The binder covered a largely helical surface of bacterial adenylyl-sulfate kinase, where a patch of leucine, isoleucine and phenylalanine side chains lay between polar, partly acidic edges. All complexes described here were computer models, and the outcomes drawn from them were predictions rather than measurements.

Target sequence: MDTVKRNVHPGFAVWITGLPASGKSTLGAALARQIRELGIDVTVLESDALRKIFSKQPRYDEQDREHFYGSLAFIGQVLTGHGISVIFDATANRRSYRDRARQQIPRFVEVFVDCPLEICIQRDPKGIYRKARAGEASHVPGVGAVYEPAENPDVVVHGHEDNPEEAAGRVIDVLVRKGYLTRIH

Starting design, a 67-residue minibinder: SKEKEAVIKYFRKLLRILAELIKKTTNPRVKKLLQKLGEMISKELRRILKDAGFDDDDEDFEEAADD

Co-folded model of the target and the binder:
């Protein structure tokens, strides 16, 4: 227990990207639970909820997104610099938003949740795609705004097929392989 | 100036995020760290507002944390 905490300093960050309704939050929850079971402090930064607090009437234009994701990256940098690991549960539709965090956080893993758009639309658990079709939501990645997939993700998860617990295990295996996390028995 | 207004808007939004994270976290180490970060940002925001001739106590970190 004490050895595990020393071995994770500085903290690590995992950025989980993918289309809305791709399975990011399910993977993020499974990953957070498994990391905590190893005795590691981890904080989940969920962009959906934080975006609404960041701007009471969000303008989902590029400048607003740059400020928001810049804020998340900065918070992640501070937390990881103090030995607190971070999971970003965030589409962050432009690669540059995710790359900014990669540049600021030395121990960084990018996970791409690859789920076909049509399946994301069919699942639509929060109604975001339905609202976009009705004109009630703009700038939705994949239908009203560009989504740039990860070019060189450390892990690819297929959100429509993969078991979330097994996928989280694969992310943990990558963290161990990179030396960001050490399993102590 | 425009540059100062942009920084003011950015800091206010960042403080809102910090306040929500502080509210949600049950880890006291994380909470203390985020509170300290919010205090530093709020202090800088007050300095920038005063330099611009604007005194707005409603924009400090304590208000954002109580949201």
């Amino acid at each position: 227990m004490d050895t595990v905490k020393r071995n994770v300093h500085p903290g690590f960050a995992v950025w989980i990207t993918g289309l809305p309704a791709s399975g990011k939050s399910t993977l993020g929850a499974a990953l957070a639970r498994q990391i905590r079971e190893l005795g590691i402090d981890v904080t989940v930064l969920e962009s959906d909820a934080l975006r609404k607090i960041f701007s009471k009437q969000p303008r989902y234009d590029e400048q607003d997104r740059e400020h928001f994701y810049g804020s998340l990256a900065f918070i992640g940098q501070v937390l990881t610099g103090h030995g607190i690991s971070v999971i970003f549960d965030a589409t962050a539709n432009r690669r540059s938003y995710r790359d900014r965090a990669r540049q600021q956080i030395p121990r960084f893993v990018e996970v791409f949740v690859d789920c076909p758009l049509e399946i994301c639309i069919q699942r639509d658990p929060k109604g975001i795609y339905r609202k976009a079709r009705a004109g009630e939501a703009s700038h939705v990645p994949g239908v009203g705004a560009v989504y740039e997939p990860a070019e060189n993700p450390d892990v690819v998860v297929h959100g429509h097929e993969d078991n979330p617990e097994e996928a989280a295990g694969r992310v943990i295996d990558v963290l161990v392989r990179k030396g960001y996390l050490t399993r102590i028995h | 100036s425009k540059e100062k207004e942009a920084v003011i808007k950015y800091f206010r939004k960042l403080l809102r995020i910090l306040a929500e994270l502080i509210k949600k976290t049950t880890n006291p180490r994380v909470k203390k760290l985020l509170q300290k970060l919010g205090e530093m940002i709020s202090k800088e925001l007050r300095r920038i507002l005063k330099d611009a001739g604007f005194d707005d106590d409603d924009e400090d970190f304590e208000e954002a944390a109580d949201d």

The binder's first helix laid L14, I17, L18 and L21 across the hydrophobic patch, which included the target's L50, F68 and I75. Its second helix added V30, L33 and L37 along the target's F74, V78, L79 and I84. Toward opposite edges, the binder's K13 and R29 paired with the target's D64 and D41, respectively.

The first variant was R16->W/R29->Y. R16 had hydrogen-bonded to the backbone of the target's F54, while R29, besides its salt bridge, had bonded to the backbone of the target's H82 and rested against I84. The swaps were predicted to destabilize the complex. No reliable binding pose emerged, perhaps because aromatic rings lack arginine's charge and flexible reach.

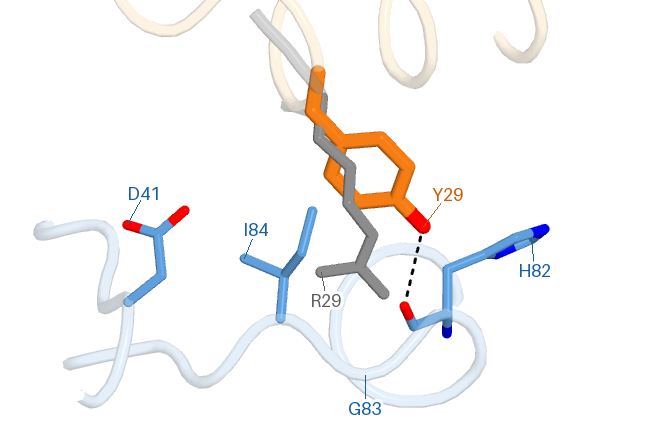
R29->Y near the target's D41, H82 and I84, with the old side chain gray, the new one orange and target residues blue. Throughout, dashed lines are the polar contacts of just the one model drawn; some don't hold up in repeat predictions, and the text doesn't count them.

R29->M/L33->F changed the second helix, where R29 had paired with the target's D41 and L33 had lain against its L79 and H82. The modelled interaction got weaker, and the binder could not be placed with confidence. Methionine cannot form a salt bridge, although crowding by the phenylalanine may also have contributed.

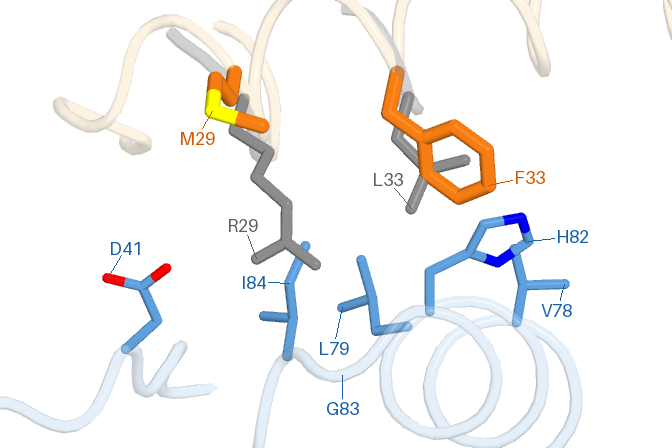
R29->M/L33->F laid onto the earlier pose, near the target's D41, L79 and H82.

In Y10->L/V30->M, the swaps replaced a first-helix tyrosine touching the target's H67 and a second-helix valine touching its I84. This variant was predicted to bind more weakly and had no dependable pose. Leucine may have missed the ring-to-ring contact with histidine, or methionine may have been too long for the valine's space.

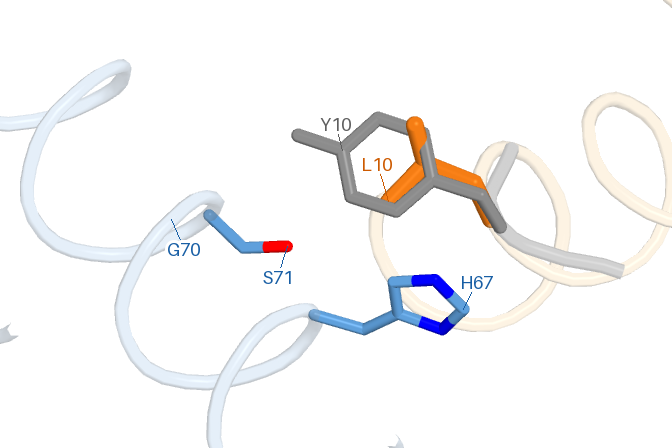
Y10->L laid onto the earlier pose, beside the target's H67, G70 and S71.

R16->Q/R29->L removed the arginines that had reached the target's F54 backbone and D41. The pair was predicted to be harmful, and the binding geometry was uncertain. Glutamine can still donate hydrogen bonds, but leucine offers aspartate no partner, a plausible source of the loss.

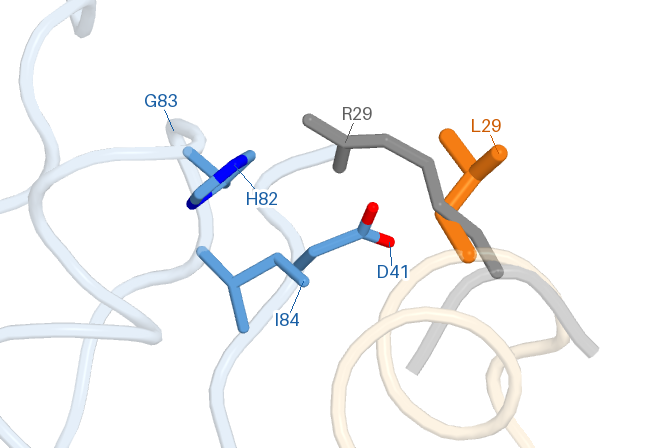
R29->L on the earlier pose, with the target's D41, H82 and I84.

L21->E/N27->Y altered a first-helix leucine nestled among the target's L45, L50 and I75, and a loop asparagine hydrogen-bonded to its D41. Weaker binding was predicted, with no well-defined complex. Burying a carboxylate among hydrocarbon side chains was probably costly, though the loop swap could have shared the blame.

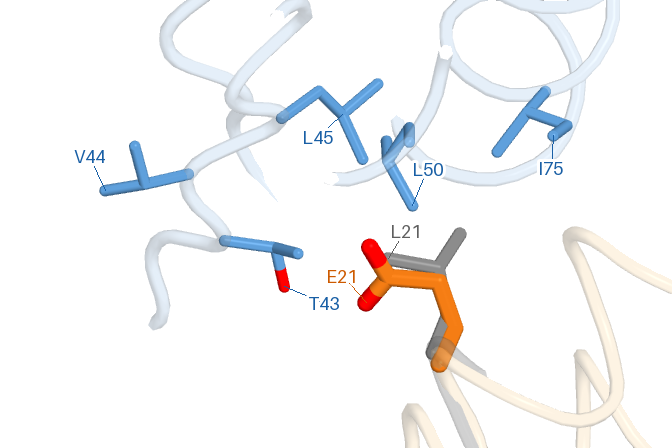
L21->E on the earlier pose, among the target's L45, L50 and I75.

Y10->F/L14->Q took the hydroxyl from the ring beside the target's H67 and replaced a leucine that had contacted its S71, F74 and I75. These swaps were predicted to destabilize the complex. Without a trustworthy pose, the cause could only be inferred: a polar amide suits a hydrophobic patch poorly, and the hydroxyl may have mattered too.

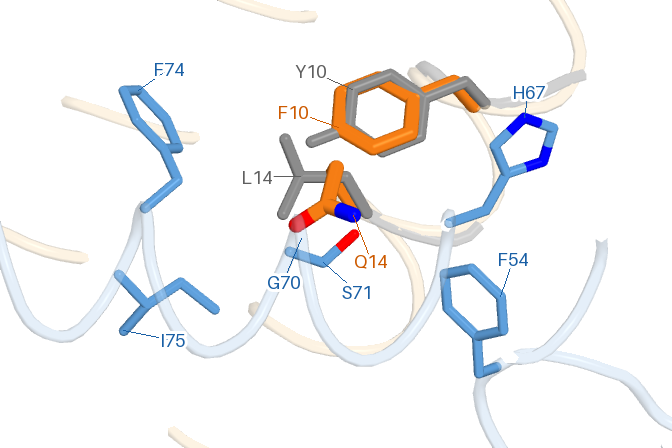
Y10->F/L14->Q on the earlier pose, near the target's H67, S71, F74 and I75.

R29->L/I41->M exchanged the partner of the target's D41 along with a second-helix isoleucine that had only grazed its F74. The modelled interaction weakened, and the binder's placement was unresolved. Loss of R29 had now accompanied several setbacks, suggesting that its polar contacts mattered, although it was never swapped alone.

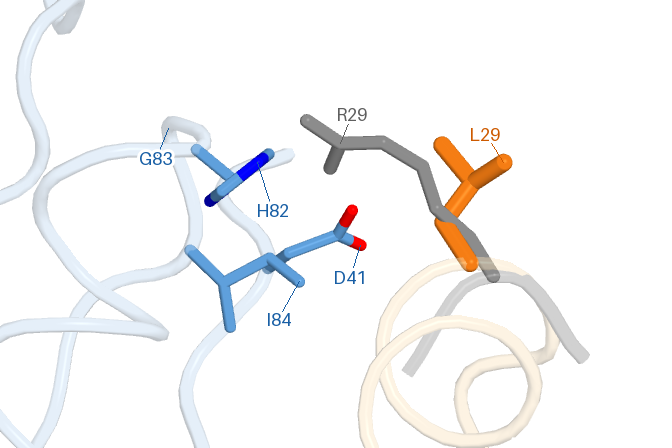
R29->L laid onto the earlier pose, facing the target's D41, H82 and I84.

L33->V/I41->F shortened the leucine against the target's L79 and H82 and enlarged the residue at the fringe of its F74. The combination was predicted to be harmless but no better, so the starting design was retained. V33 kept the leucine's partners and added the target's I84, while F41 settled against its F74. These positions apparently tolerated some hydrophobic reshaping.

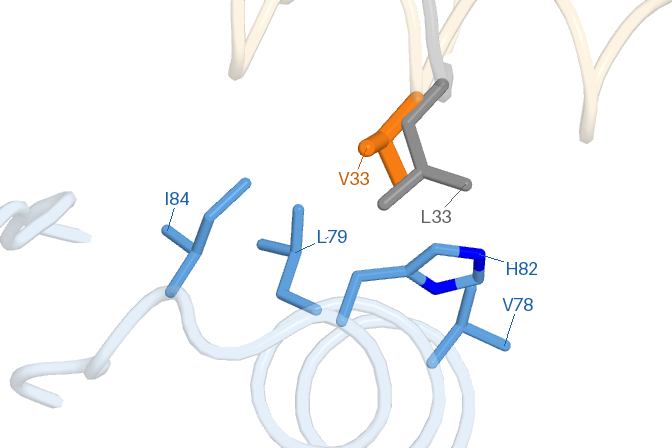
L33->V beside the target's V78, L79, H82 and I84.

K13->T/L37->I changed both helices. K13 had lain against the target's F54 and formed a salt bridge with D64, and L37 had contacted the target's F74 and V78. The variant was predicted to bind far more tightly and became the best design so far. T13 now touched the target's H67, and the binder's K9 took over the bridge to D64, also hydrogen-bonding to the target's Q63 and leaning on H67. Of the leucine's target partners, I37 kept only V78, and the binder's I17 lost the target's F54. The shorter threonine may have let K9 engage the polar edge, but neither swap was tested separately.

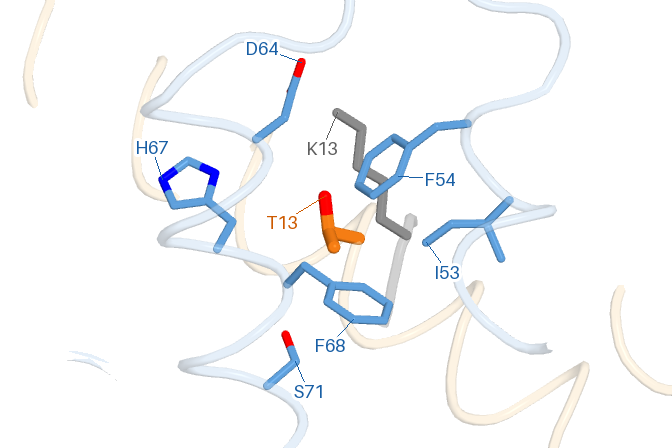
K13->T near the target's F54, D64 and H67.

On that new background, K9->R/L21->I replaced the lysine at the target's Q63, D64 and H67 and the leucine at its L45, L50 and I75. The modelled interaction got stronger, and both swaps were carried forward. R9 retained the lysine's partners and added a salt bridge to the target's D61, while I21 preserved the leucine's contacts. Elsewhere, the binder's V30 and L34 reached the target's L79, and I37 reached its F74. Arginine's broad charged group, closer seating of the second helix, or both could have explained the gain.

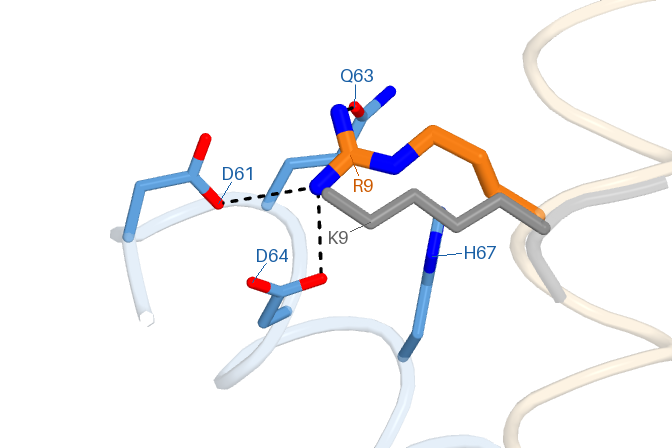
K9->R with the target's D61, Q63, D64 and H67.

V30->A/R47->K trimmed the valine against the target's L79 and I84 and changed a second-helix arginine with no lasting target contact. This was predicted to be harmful. A30 no longer reached the target's L79, and R29 lost its bridge to the target's D41, although the first helix made some new contacts with the target's I53 and F54. Since K47 also stayed clear of the target, an underfilled space at position 30 seemed the likelier cause.

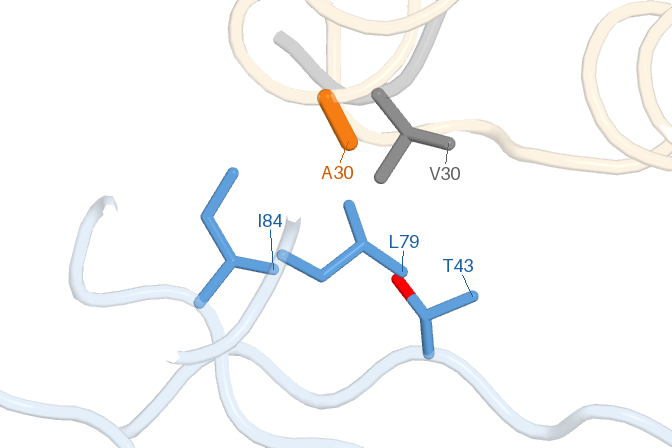
V30->A near the target's T43, L79 and I84.

I17->Y/V30->Q replaced an isoleucine seated against the target's I53, F68 and I75, together with the valine at its L79 and I84. Much weaker binding was predicted than for the best design so far, and no convincing pose was found. Both replacements were larger and more polar, so they probably fitted these hydrophobic sites badly.

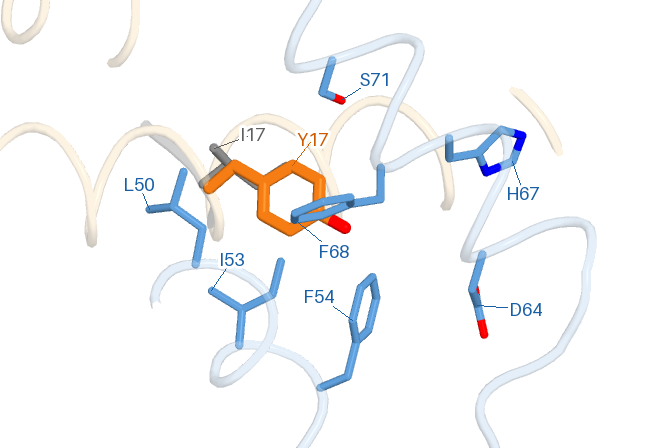
I17->Y on the earlier pose, among the target's L50, I53, F54 and F68.

Y10->N/R16->I acted on the first helix. Y10 had by then covered the target's H67, G70 and S71, and R16 had hydrogen-bonded to the target's Q57 and I53 backbone. The swaps were predicted to destabilize the complex greatly. N10 hydrogen-bonded to the target's H67 and I16 touched its F54, but the binder shifted and R9 lost its salt bridges. The original side chains may have helped hold the helix in register.

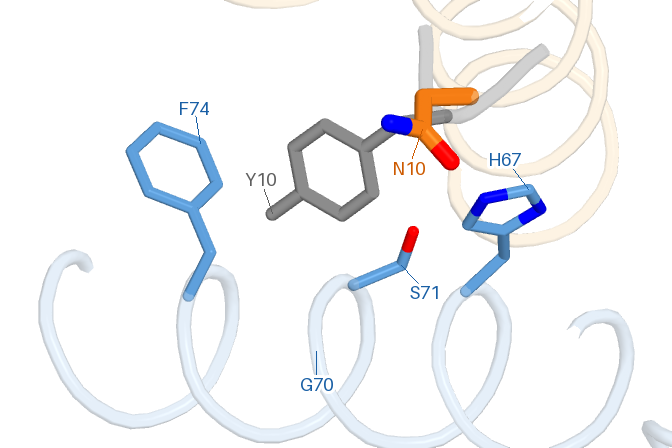
Y10->N beside the target's H67, G70, S71 and F74.

T13->W/R29->H put rings in place of the threonine against the target's F54 and H67 and the arginine engaging its N7, D41, H82 and I84. The modelled interaction became far weaker, leaving the pose in doubt. Tryptophan may have overfilled the threonine's site, and the shorter, mostly neutral histidine was unlikely to replace arginine's salt bridge.

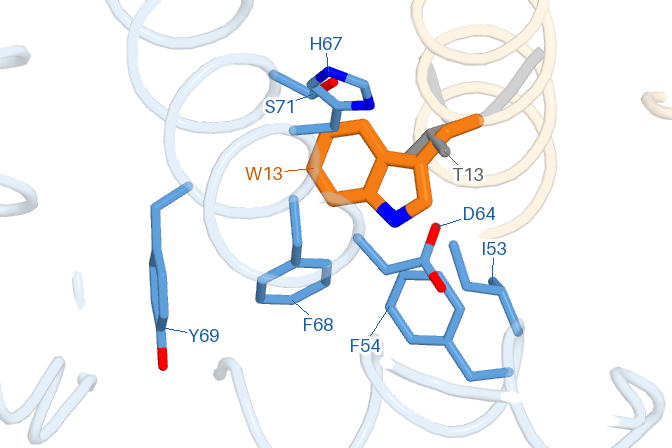
T13->W on the earlier pose, near the target's F54, H67 and F68.

Y10->F/R29->M removed the hydroxyl from the tyrosine over the target's H67, G70 and S71, and the charge facing its D41. The variant was predicted to bind much more weakly, and its contacts could not be assigned reliably. Both swaps roughly preserved bulk, which pointed to lost polar chemistry at one or both sites.

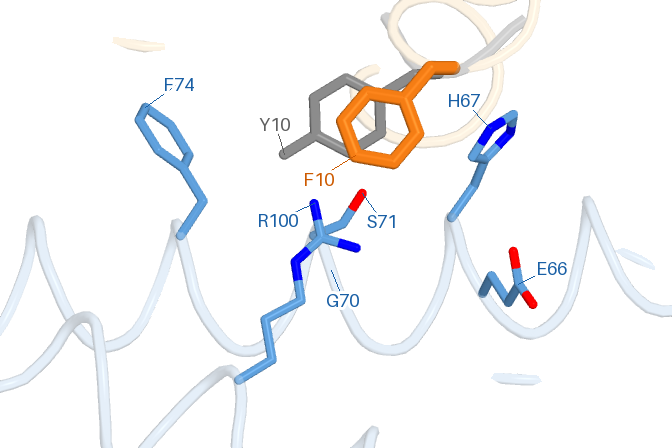
Y10->F on the earlier pose, with the target's H67, G70 and S71.

R9->Q/L33->I exchanged the arginine bridging to the target's D61 and D64 and the leucine against its V78, L79 and H82. Predicted binding was essentially unchanged, and the best design so far was kept. Q9 merely brushed the target's H67, and I33 held only its H82. New contacts may have compensated, as Y10 bonded to the backbone of the target's G70 and both R16 and I17 met its F54. The salt bridges of R9 therefore appeared dispensable in this setting.

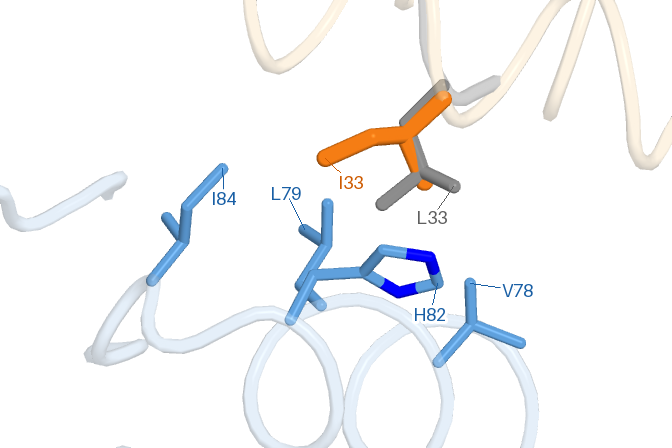
L33->I near the target's V78, L79, H82 and I84.

R16->A/V30->F truncated the arginine bonded to the target's I53 and Q57 and enlarged the valine at its L79 and I84. The pair was predicted to be very harmful, with no credible binding arrangement. Alanine's side chain cannot hydrogen-bond, and phenylalanine may have wedged the second helix away from the surface.

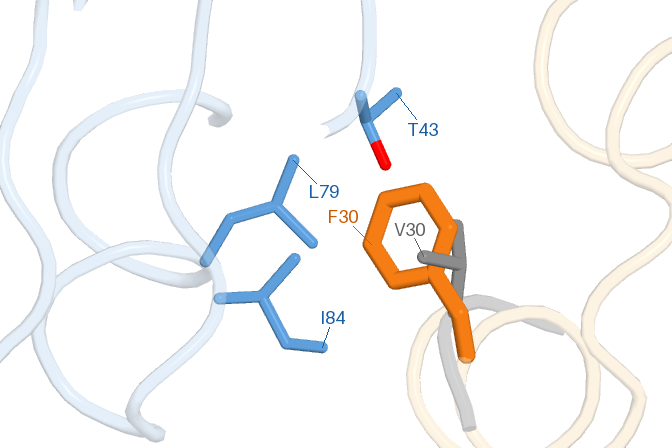
V30->F on the earlier pose, beside the target's T43, L79 and I84.

The best design overall carried K9->R/K13->T/L21->I/L37->I and was predicted to bind far more tightly than the starting design, with a confidently modelled interface.

Final sequence: SKEKEAVIRYFRTLLRILAEIIKKTTNPRVKKLLQKIGEMISKELRRILKDAGFDDDDEDFEEAADD

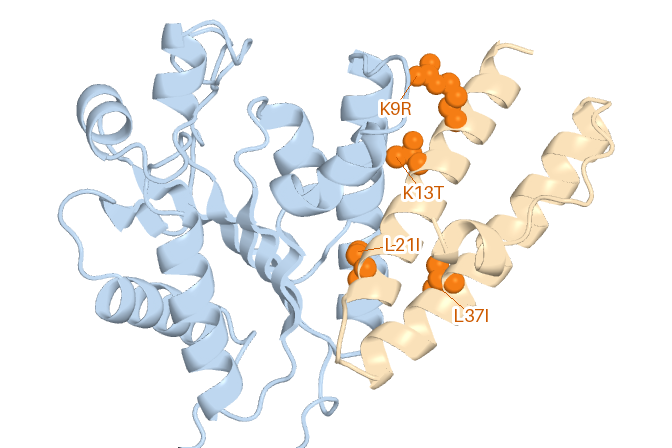
The whole final complex, with the target pale blue, the binder pale orange and side chains that differ from the start as orange spheres.

Taken together, the predictions favored a binder that covered the target's hydrophobic patch with aliphatic side chains: L14, I17, L18 and I21 on the first helix, and V30, L33, L34 and I37 on the second. Valine fared best at position 30, whereas position 33 accepted leucine, valine or isoleucine. Around this core, the preferred binder residues were Y10 and a small T13 against the target's H67, R16 toward its I53 backbone and Q57, and N27 and R29 toward its D41. R9 complemented the target's D61 and D64, although glutamine was tolerated there in one variant. Because swaps always came in pairs, these assignments remained inferences. The models argued against placing polar or charged groups in the core, adding large rings at positions 13, 17 or 30, shrinking V30, and giving up Y10, R16 or R29.